# Antibody changes against a Gfo/Idh/MocA-like oxidoreductase domain

A protein surface rich in acidic and basic side chains is a difficult partner: a binder must repay the cost of stripping water from each charge it covers, while finding enough nonpolar surface to settle on. An antibody Fv faced that problem with the Gfo/Idh/MocA-like oxidoreductase N-terminal domain-containing protein. All structures and outcomes here were computed, and none was measured.

Target sequence: MTEQKVRWGVLATGGIAATFTADLVDLPDAEVVAVASRSAEPAKAFAERFGIPRAYGDWESLAYDDGIDVVYVATRTRRTVRRPG

Starting antibody: VH: DVQLQESGPSLVKPSQTLSLTCSVTGDSDLGLILSWIRKFPGNRLEYMGYVTPRGSAIYNPSLKSRISITRDTSKNQYYLDLNSVTTEDTATYYCANKGLLYWGQGTLVTVSA VL: DIVLTQSPATLSVTPGNSVSLSCRASQSVRRDVHWYQQKSHESPRLLIKATSERASGIPSRFSGSGSGTDFTLSINSVETEDFGMYFCQQYRSWPWTFGGGTKLEIK

Here is the predicted structure of the unmutated complex.
Amino acid sequence: MTEQKVRWGVLATGGIAATFTADLVDLPDAEVVAVASRSAEPAKAFAERFGIPRAYGDWESLAYDDGIDVVYVATRTRRTVRRPG
Amino acid sequence: DVQLQESGPSLVKPSQTLSLTCSVTGDSDLGLILSWIRKFPGNRLEYMGYVTPRGSAIYNPSLKSRISITRDTSKNQYYLDLNSVTTEDTATYYCANKGLLYWGQGTLVTVSA
Amino acid sequence: DIVLTQSPATLSVTPGNSVSLSCRASQSVRRDVHWYQQKSHESPRLLIKATSERASGIPSRFSGSGSGTDFTLSINSVETEDFGMYFCQQYRSWPWTFGGGTKLEIK
């Protein structure tokens, strides 16, 4: 089997996001494939730090990324949102 | 500001273990997700795998159990071990971060009797 | 694994002219393609991220386009420093894979 990882997106780039992302990259069955923030530069910096291939400067773009199985919302009220399909 | 440099032998005999070191310098207090890539004669590139700051490794299935990627955080060094090599493992070996923005200079390893 | 096929294998061009390099994926990779340049005796250099975003410090004569299975790297008004190898890479599906490269050489 060449790939069976759960593909994650991370919403926001603050300390909670960084802590969660560090935990995810350590798991063999997970891959963080996208990150989004309100503007492009924080998303790009976060993506470089964690080797995340896609960085978005708006939250809506994350929702339209069909390469994501699960989104971690790293805002004041944290939640995990499972993508349909 | 992040600099990577590969080191190790340039000649390895078939059936031996190819062992390389990547030394990392520069301003990186979070640790890298460090990757190994190789370039075969004829310009074919292969993403071999990567290791996380905590030491978890993810490998290309084509290398199965022959590959080991590890790290020593106290020395800021990363290691590639490739077991049971054949002449088909002759390549230039690079270390790089996972996103492939920072690359080492590469080191040619020849596997020959 | 997703196979990336680059064409042509070699592209000869007179400096000042424009060229396009093709990368075709065996299945959809959406926009998850990077492009790299490698000059003789150098390590690869990231040129284009995510199909069309130039990496920091990359001249504007380089541009990328495409989606799905068909991707293009364009070099407008090739300069002598641009000669070398060009590789595409997909990061949609593990293991990540590279194209076989296009050699850009002086005509």

H: and L: mark heavy- and light-chain residues, and unprefixed residues belong to the target. Numbering runs sequentially along each chain, without an antibody scheme. Each mutant was built on the current lead, and its changes were discarded unless it took over that role. The first lead was the starting antibody, which had no reliably modelled binding position.

## Mutant 1

H:Y50F and H:S56A removed hydroxyls from CDR-H2, and H:Y102W enlarged a ring in CDR-H3. None of the old residues had assignable contacts. The result was a looser predicted binder than the current lead. Its position was also uncertain, so the decline went unexplained.

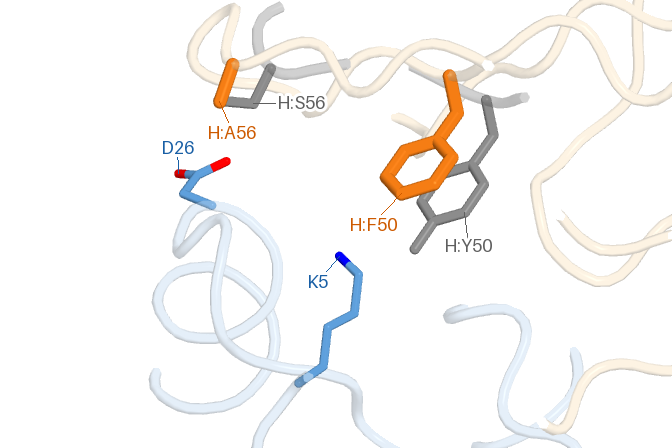
H:Y50F and H:S56A with target K5 and D26; in close-ups, old side chains are gray, new ones orange and target residues blue. Here and below, any dashes link polar atoms that lie close in one sampled model; the text follows the consensus of the predictions, so the two can differ.

## Mutant 2

H:I58D added an acid to CDR-H2, L:E53M removed one from CDR-L2, and L:W94S shrank a CDR-L3 residue, all without known partners. This mutant underperformed the current lead in predicted binding. No dependable interface emerged to show why.

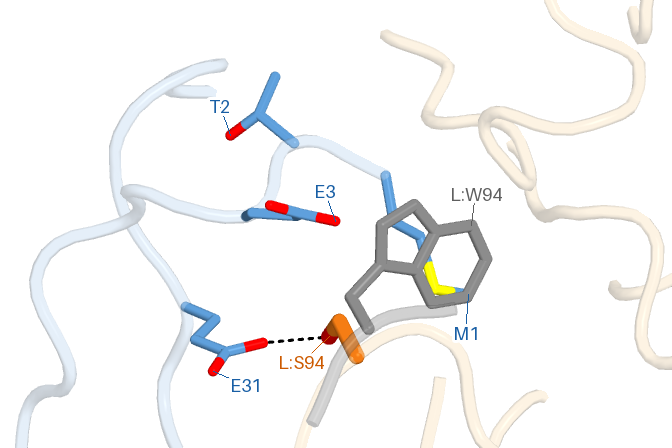
L:W94S with target M1, T2, E3 and E31.

## Mutant 3

H:L30W in CDR-H1, H:S56Y and L:D32W in CDR-L1 put aromatics at positions whose contacts were still undefined. The modelled hold on the target was weaker. Large rings can anchor an interface, but these produced no settled arrangement.

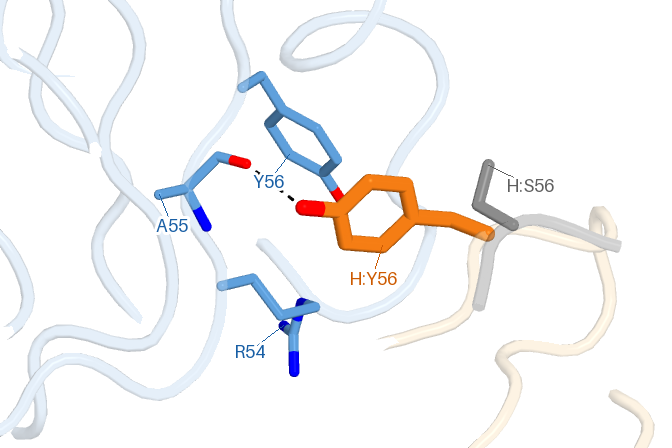
H:S56Y with target R54, A55 and Y56, the old binder laid onto the new pose.

## Mutant 4

H:L30R and H:L32W altered CDR-H1, H:R54K swapped bases in CDR-H2, and L:Y91F removed a CDR-L3 hydroxyl. The old residues again had no established partners. Predicted binding was enhanced, and this became the current lead.

An interface could now be read. H:K54 formed a salt bridge with D23 and rested against D26, two acids on a target helix, while L:F91 lay against P53. These pairings, base with acid and ring with proline, plausibly helped, though none was tested alone. H:W32 had no consistent contact, and H:R30 pressed against the similarly charged R49.

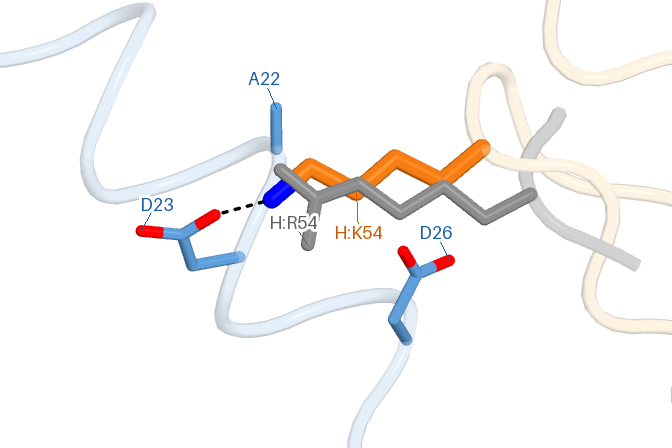
H:R54K with target A22, D23 and D26.

## Mutant 5

The changes were H:R30T, H:S56G, L:E53K and L:R92K. H:R30 had leaned on R49, H:S56 on D26 and L:R92 on R7, while L:E53 grazed K44 and A55. The prediction was that the target would be held much more weakly, and the binding position became uncertain. Both arginines had faced like charges, but their flat guanidinium groups may have offered useful packing anyway.

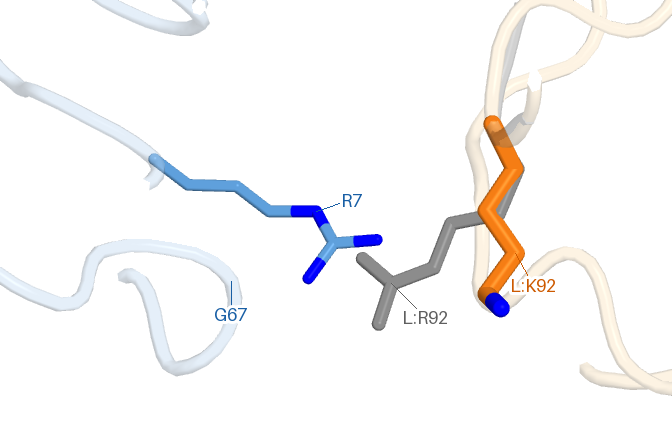
L:R92K with target R7 and G67, the mutant laid onto the earlier pose.

## Mutant 6

H:R30W replaced the neighbour of R49, H:Y102V removed a hydrogen bond to E48, and L:W96H shrank a ring that only brushed E31. The computed result was a far looser binder, with no trustworthy placement. Valine cannot hydrogen-bond to a carboxylate through its side chain, making H:Y102V one suspect.

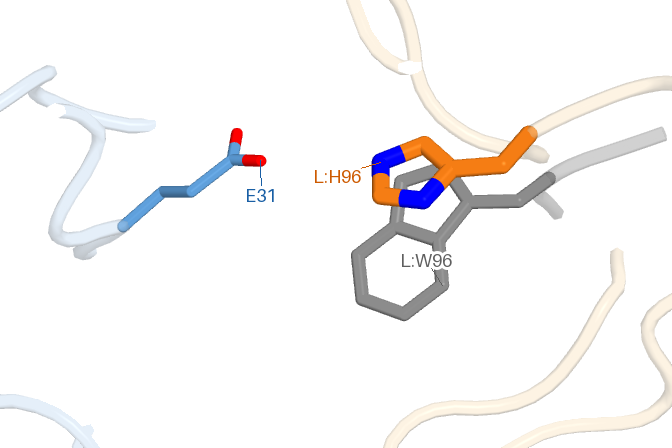
L:W96H with target E31.

## Mutant 7

H:S56A and L:E53P accompanied H:N97W and H:K98R in CDR-H3. The serine had touched D26 and the lysine G51; H:N97 just reached E48, and L:E53 just reached K44 and A55. This mutant fell far short of the current lead in predicted binding and had no clear position. Added bulk in CDR-H3 or proline's backbone restraint could have distorted the loops.

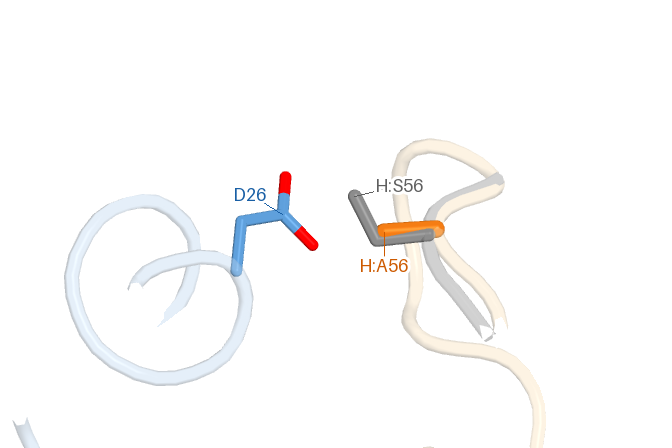
H:S56A with target D26, the mutant laid onto the earlier pose.

## Mutant 8

H:R30K, H:S56D, H:K98N and H:L101Y replaced residues lying against R49, D26, G51 and E48, respectively. The predicted hold weakened, and the interface could no longer be placed. An aspartate beside D26 would probably be repelled, although the other changes may have contributed.

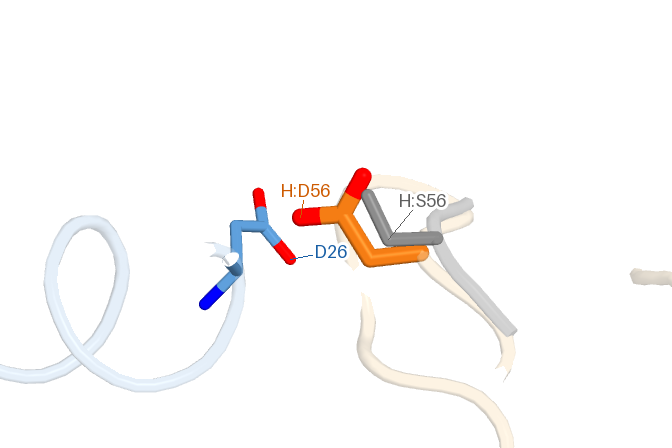
H:S56D with target D26, the mutant laid onto the earlier pose.

## Mutant 9

H:S56I, H:K98G and H:Y102S altered the partners of D26, G51 and E48. L:R30V replaced a CDR-L1 arginine that lay against D66, salt-bridged to it and hydrogen-bonded to its backbone. Modelled binding was greatly reduced, leaving no credible arrangement. Valine could supply neither polar bond to D66, and the shortened CDR-H3 side chains probably lost reach.

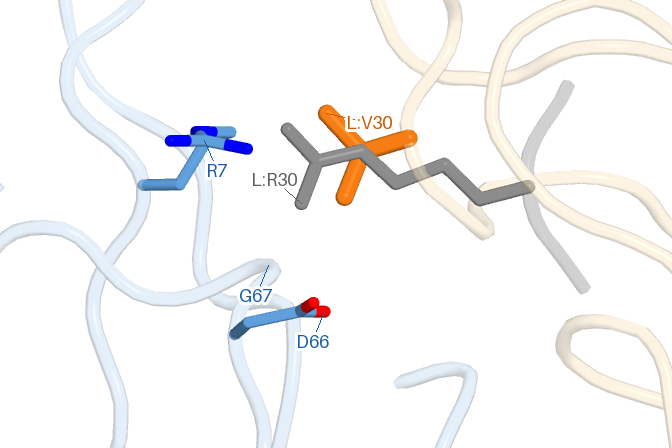
L:R30V with target R7, D66 and G67.

## Mutant 10

H:I33F, H:L101M and L:F91V exchanged nonpolar side chains. H:I33 in CDR-H1 had nestled against V25 and F50, H:L101 against E48, and L:F91 against P53. The target was expected to be held far more weakly, in no well-defined orientation. Shape may have mattered here: a ring could crowd V25 and F50, and valine would cover less of P53.

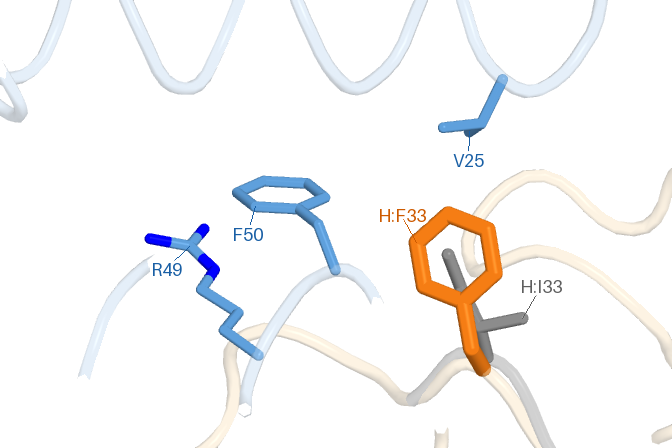
H:I33F with target V25, R49 and F50, the mutant laid onto the earlier pose.

## Mutant 11

H:S56R put a base at the position touching D26, L:R30S replaced the salt-bridge partner of D66, and L:H34V changed a CDR-L1 residue that skimmed P53. The result was a much looser predicted binder whose contacts could not be resolved. As in mutant 9, losing the arginine at D66 was a plausible cause.

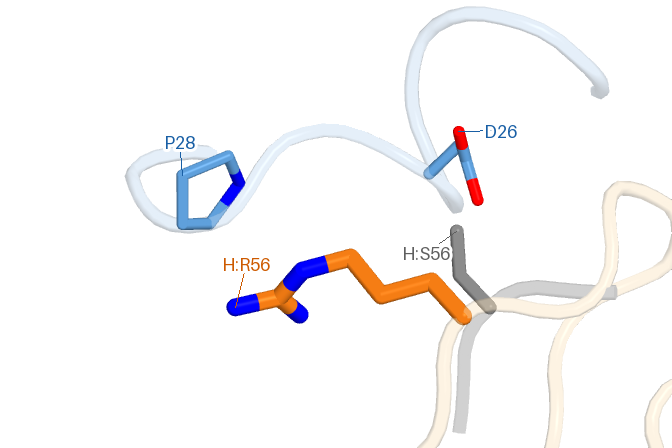
H:S56R with target D26 and P28.

## Mutant 12

H:T52G removed a CDR-H2 side chain that touched V25 and D26 and hydrogen-bonded to the latter. H:G99L in CDR-H3 and L:W96Y replaced residues in marginal contact with G51 and E31, respectively. This mutant outperformed the current lead in predicted binding and succeeded it.

L:Y96 met E31 with a hydrogen bond, and H:L99 covered G51, I52 and P53. H:G52 kept only faint contact, but H:P53 settled against A22 and V25, and the H:G55 backbone bonded to D26. The tyrosine hydroxyl suited a carboxylate and may have helped, though credit could not be divided.

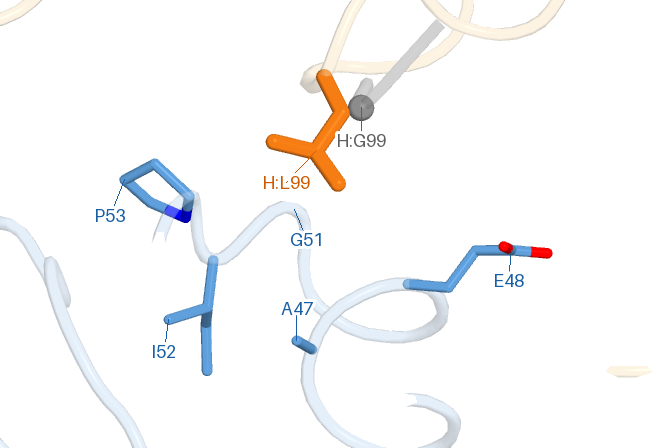
H:G99L with target A47, E48, G51, I52 and P53.

## Mutant 13

H:G55N changed the CDR-H2 glycine whose backbone bonded to D26, L:D32E lengthened the salt-bridge partner of R54, and L:F91Y restored a hydroxyl to the ring on P53. The computed hold was weaker. Both light-chain contacts survived, but H:N55 scarcely reached D26. Glycine may have permitted the backbone shape that the lost bond required.

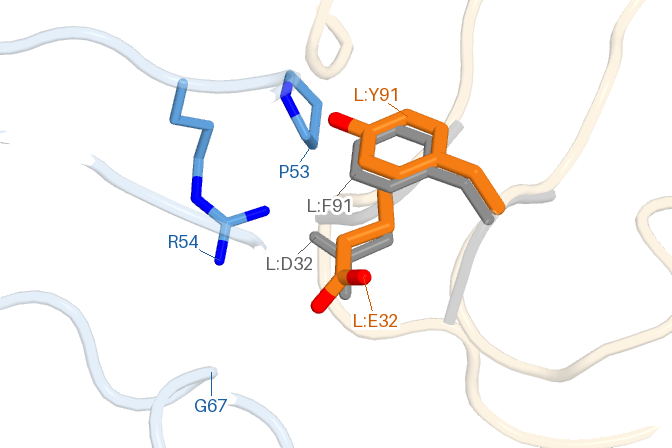
L:F91Y and L:D32E with target P53, R54 and G67.

## Mutant 14

The changes were H:G55Y, H:K98T, H:L99V and L:H34T. H:G55 had bonded to D26 and H:K98 to the G51 backbone; H:L99 spanned G51 to P53, which L:H34 lightly touched. Predicted binding dropped sharply, and the position became indeterminate. Threonine probably lacked lysine's reach, and the glycine at H:55 was again missing.

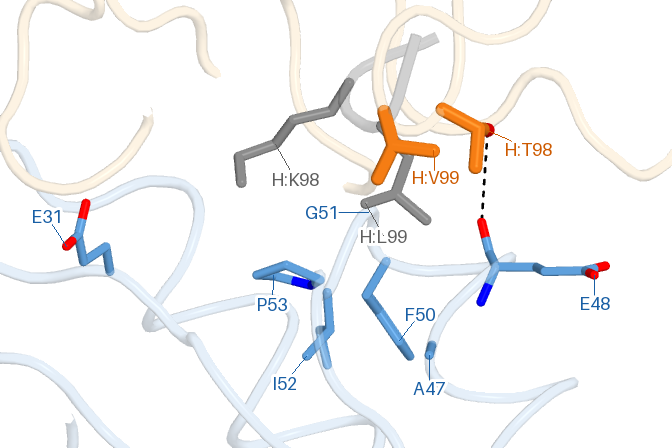
H:L99V and H:K98T with target E31, A47, E48 and G51 to P53.

## Mutant 15

H:G31F added a ring to CDR-H1 where glycine had grazed R49. H:G52T and H:L99G restored starting residues, replacing faint contact with V25 and D26 and packing along G51 to P53, respectively. The target was predicted to be held far more tightly, making this the current lead.

H:T52 regained V25 and its hydrogen bond to D26. H:F31 only brushed E48 and R49, but its neighbour H:W32 now lay against R49 and F50 and made a backbone-to-backbone hydrogen bond with R49. The phenylalanine may therefore have acted by positioning the loop. The gain came despite losing the H:L99 packing, the H:P53 contacts with A22 and V25, and a bond from H:Y50 to K5.

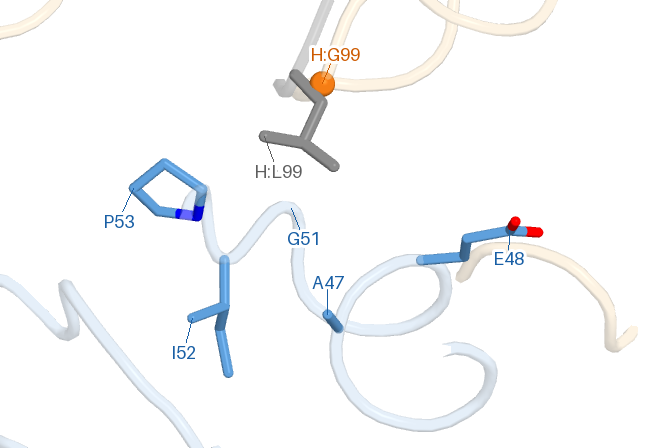
H:L99G with target A47, E48, G51, I52 and P53.

## Mutant 16

H:I33Y, H:T52R and H:L101F enlarged residues touching V25 and F50, V25 and D26, and E48, respectively. L:S93D put an acid where a CDR-L3 serine skimmed R7. The modelled result was a far looser binder with no dependable pose. Crowding around V25 may have outweighed any new charge pairing.

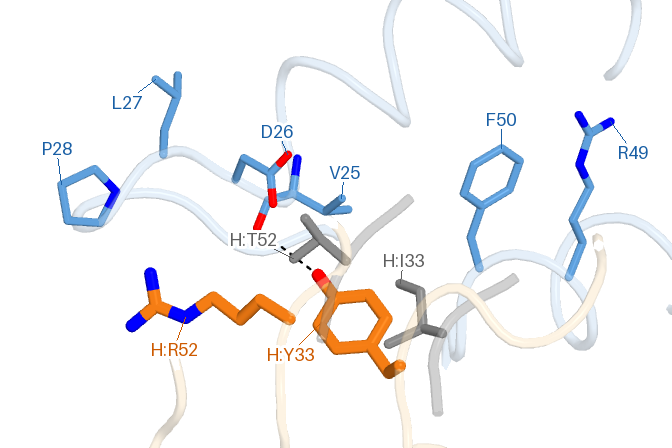
H:I33Y and H:T52R with target V25 to P28, R49 and F50.

## Mutant 17

H:F31S replaced the ring brushing E48 and R49, H:S56V removed a hydroxyl now bonded to D26, and L:R92H replaced an arginine that lay against R7 and bonded to it through the backbone. This mutant badly underperformed the current lead in predicted binding.

H:S31 hydrogen-bonded to R49 and L:H92 to R7, while H:V56 merely touched D26. H:W32 lost its hold on R49 and F50, supporting the idea that H:F31 had positioned it.

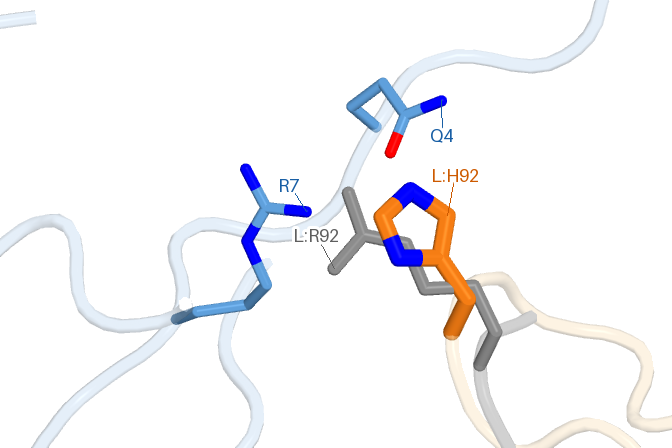
L:R92H with target Q4 and R7.

## Mutant 18

H:F31G, H:W32L, H:K54R and L:F91Y all restored starting residues. H:F31 had brushed E48 and R49, H:W32 had gripped R49 and F50, H:K54 had paired with D23, and L:F91 had covered P53. The predicted hold was much weaker.

H:R54 bridged both D23 and D26, and L:Y91 added a hydrogen bond to R54. However, H:G31 and H:L32 made no lasting contact, and the bonds from H:S56 to D26 and H:K98 to G51 disappeared. The new polar contacts apparently could not compensate.

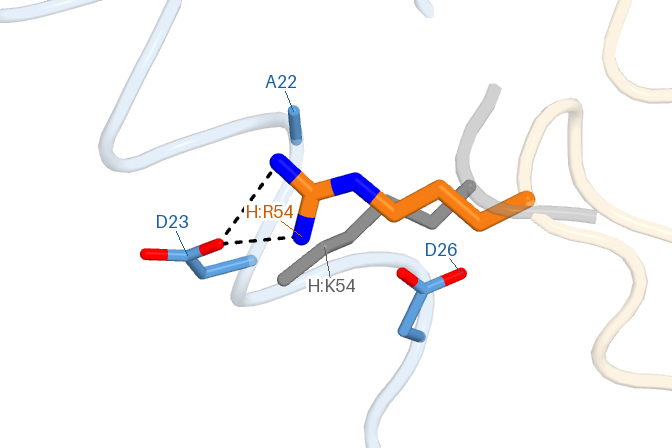
H:K54R with target A22, D23 and D26.

## What the target wanted

Mutant 15 was the best overall, carrying H:L30R, H:G31F, H:L32W, H:R54K, L:Y91F and L:W96Y. Its predicted binding far exceeded that of the start, though confidence in the interface was only moderate.

Final antibody: VH: DVQLQESGPSLVKPSQTLSLTCSVTGDSDRFWILSWIRKFPGNRLEYMGYVTPKGSAIYNPSLKSRISITRDTSKNQYYLDLNSVTTEDTATYYCANKGLLYWGQGTLVTVSA VL: DIVLTQSPATLSVTPGNSVSLSCRASQSVRRDVHWYQQKSHESPRLLIKATSERASGIPSRFSGSGSGTDFTLSINSVETEDFGMYFCQQFRSWPYTFGGGTKLEIK

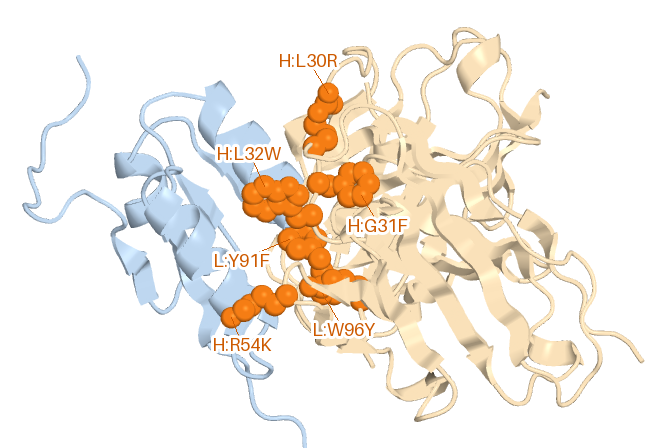
The final complex, with the target pale blue, the binder pale orange and side chains differing from the start as orange spheres.

Because changes always came in groups, each positional preference was an inference. The predictions favored a nonpolar centre: H:W32 on R49 and F50, probably supported by H:F31, with compact H:I33, H:T52 and H:P53 over V25 and F50, and the L:F91 ring on P53.

Around it, they favored well-fitted polar partners. Acids took bases or hydroxyls: H:K54 for D23, H:T52 and H:S56 for D26, H:Y102 beside H:L101 for E48, L:Y96 for E31, and L:R30 for D66. L:D32 supplied an acid for R54, H:K98 reached the G51 backbone, and L:R92 lay against R7 despite their shared charge.

The predictions argued against aromatics at H:33, replacing H:G55 or H:S56, shortening H:K98, H:Y102 or L:R30, and trading the CDR-H1 rings for extra polar bonds.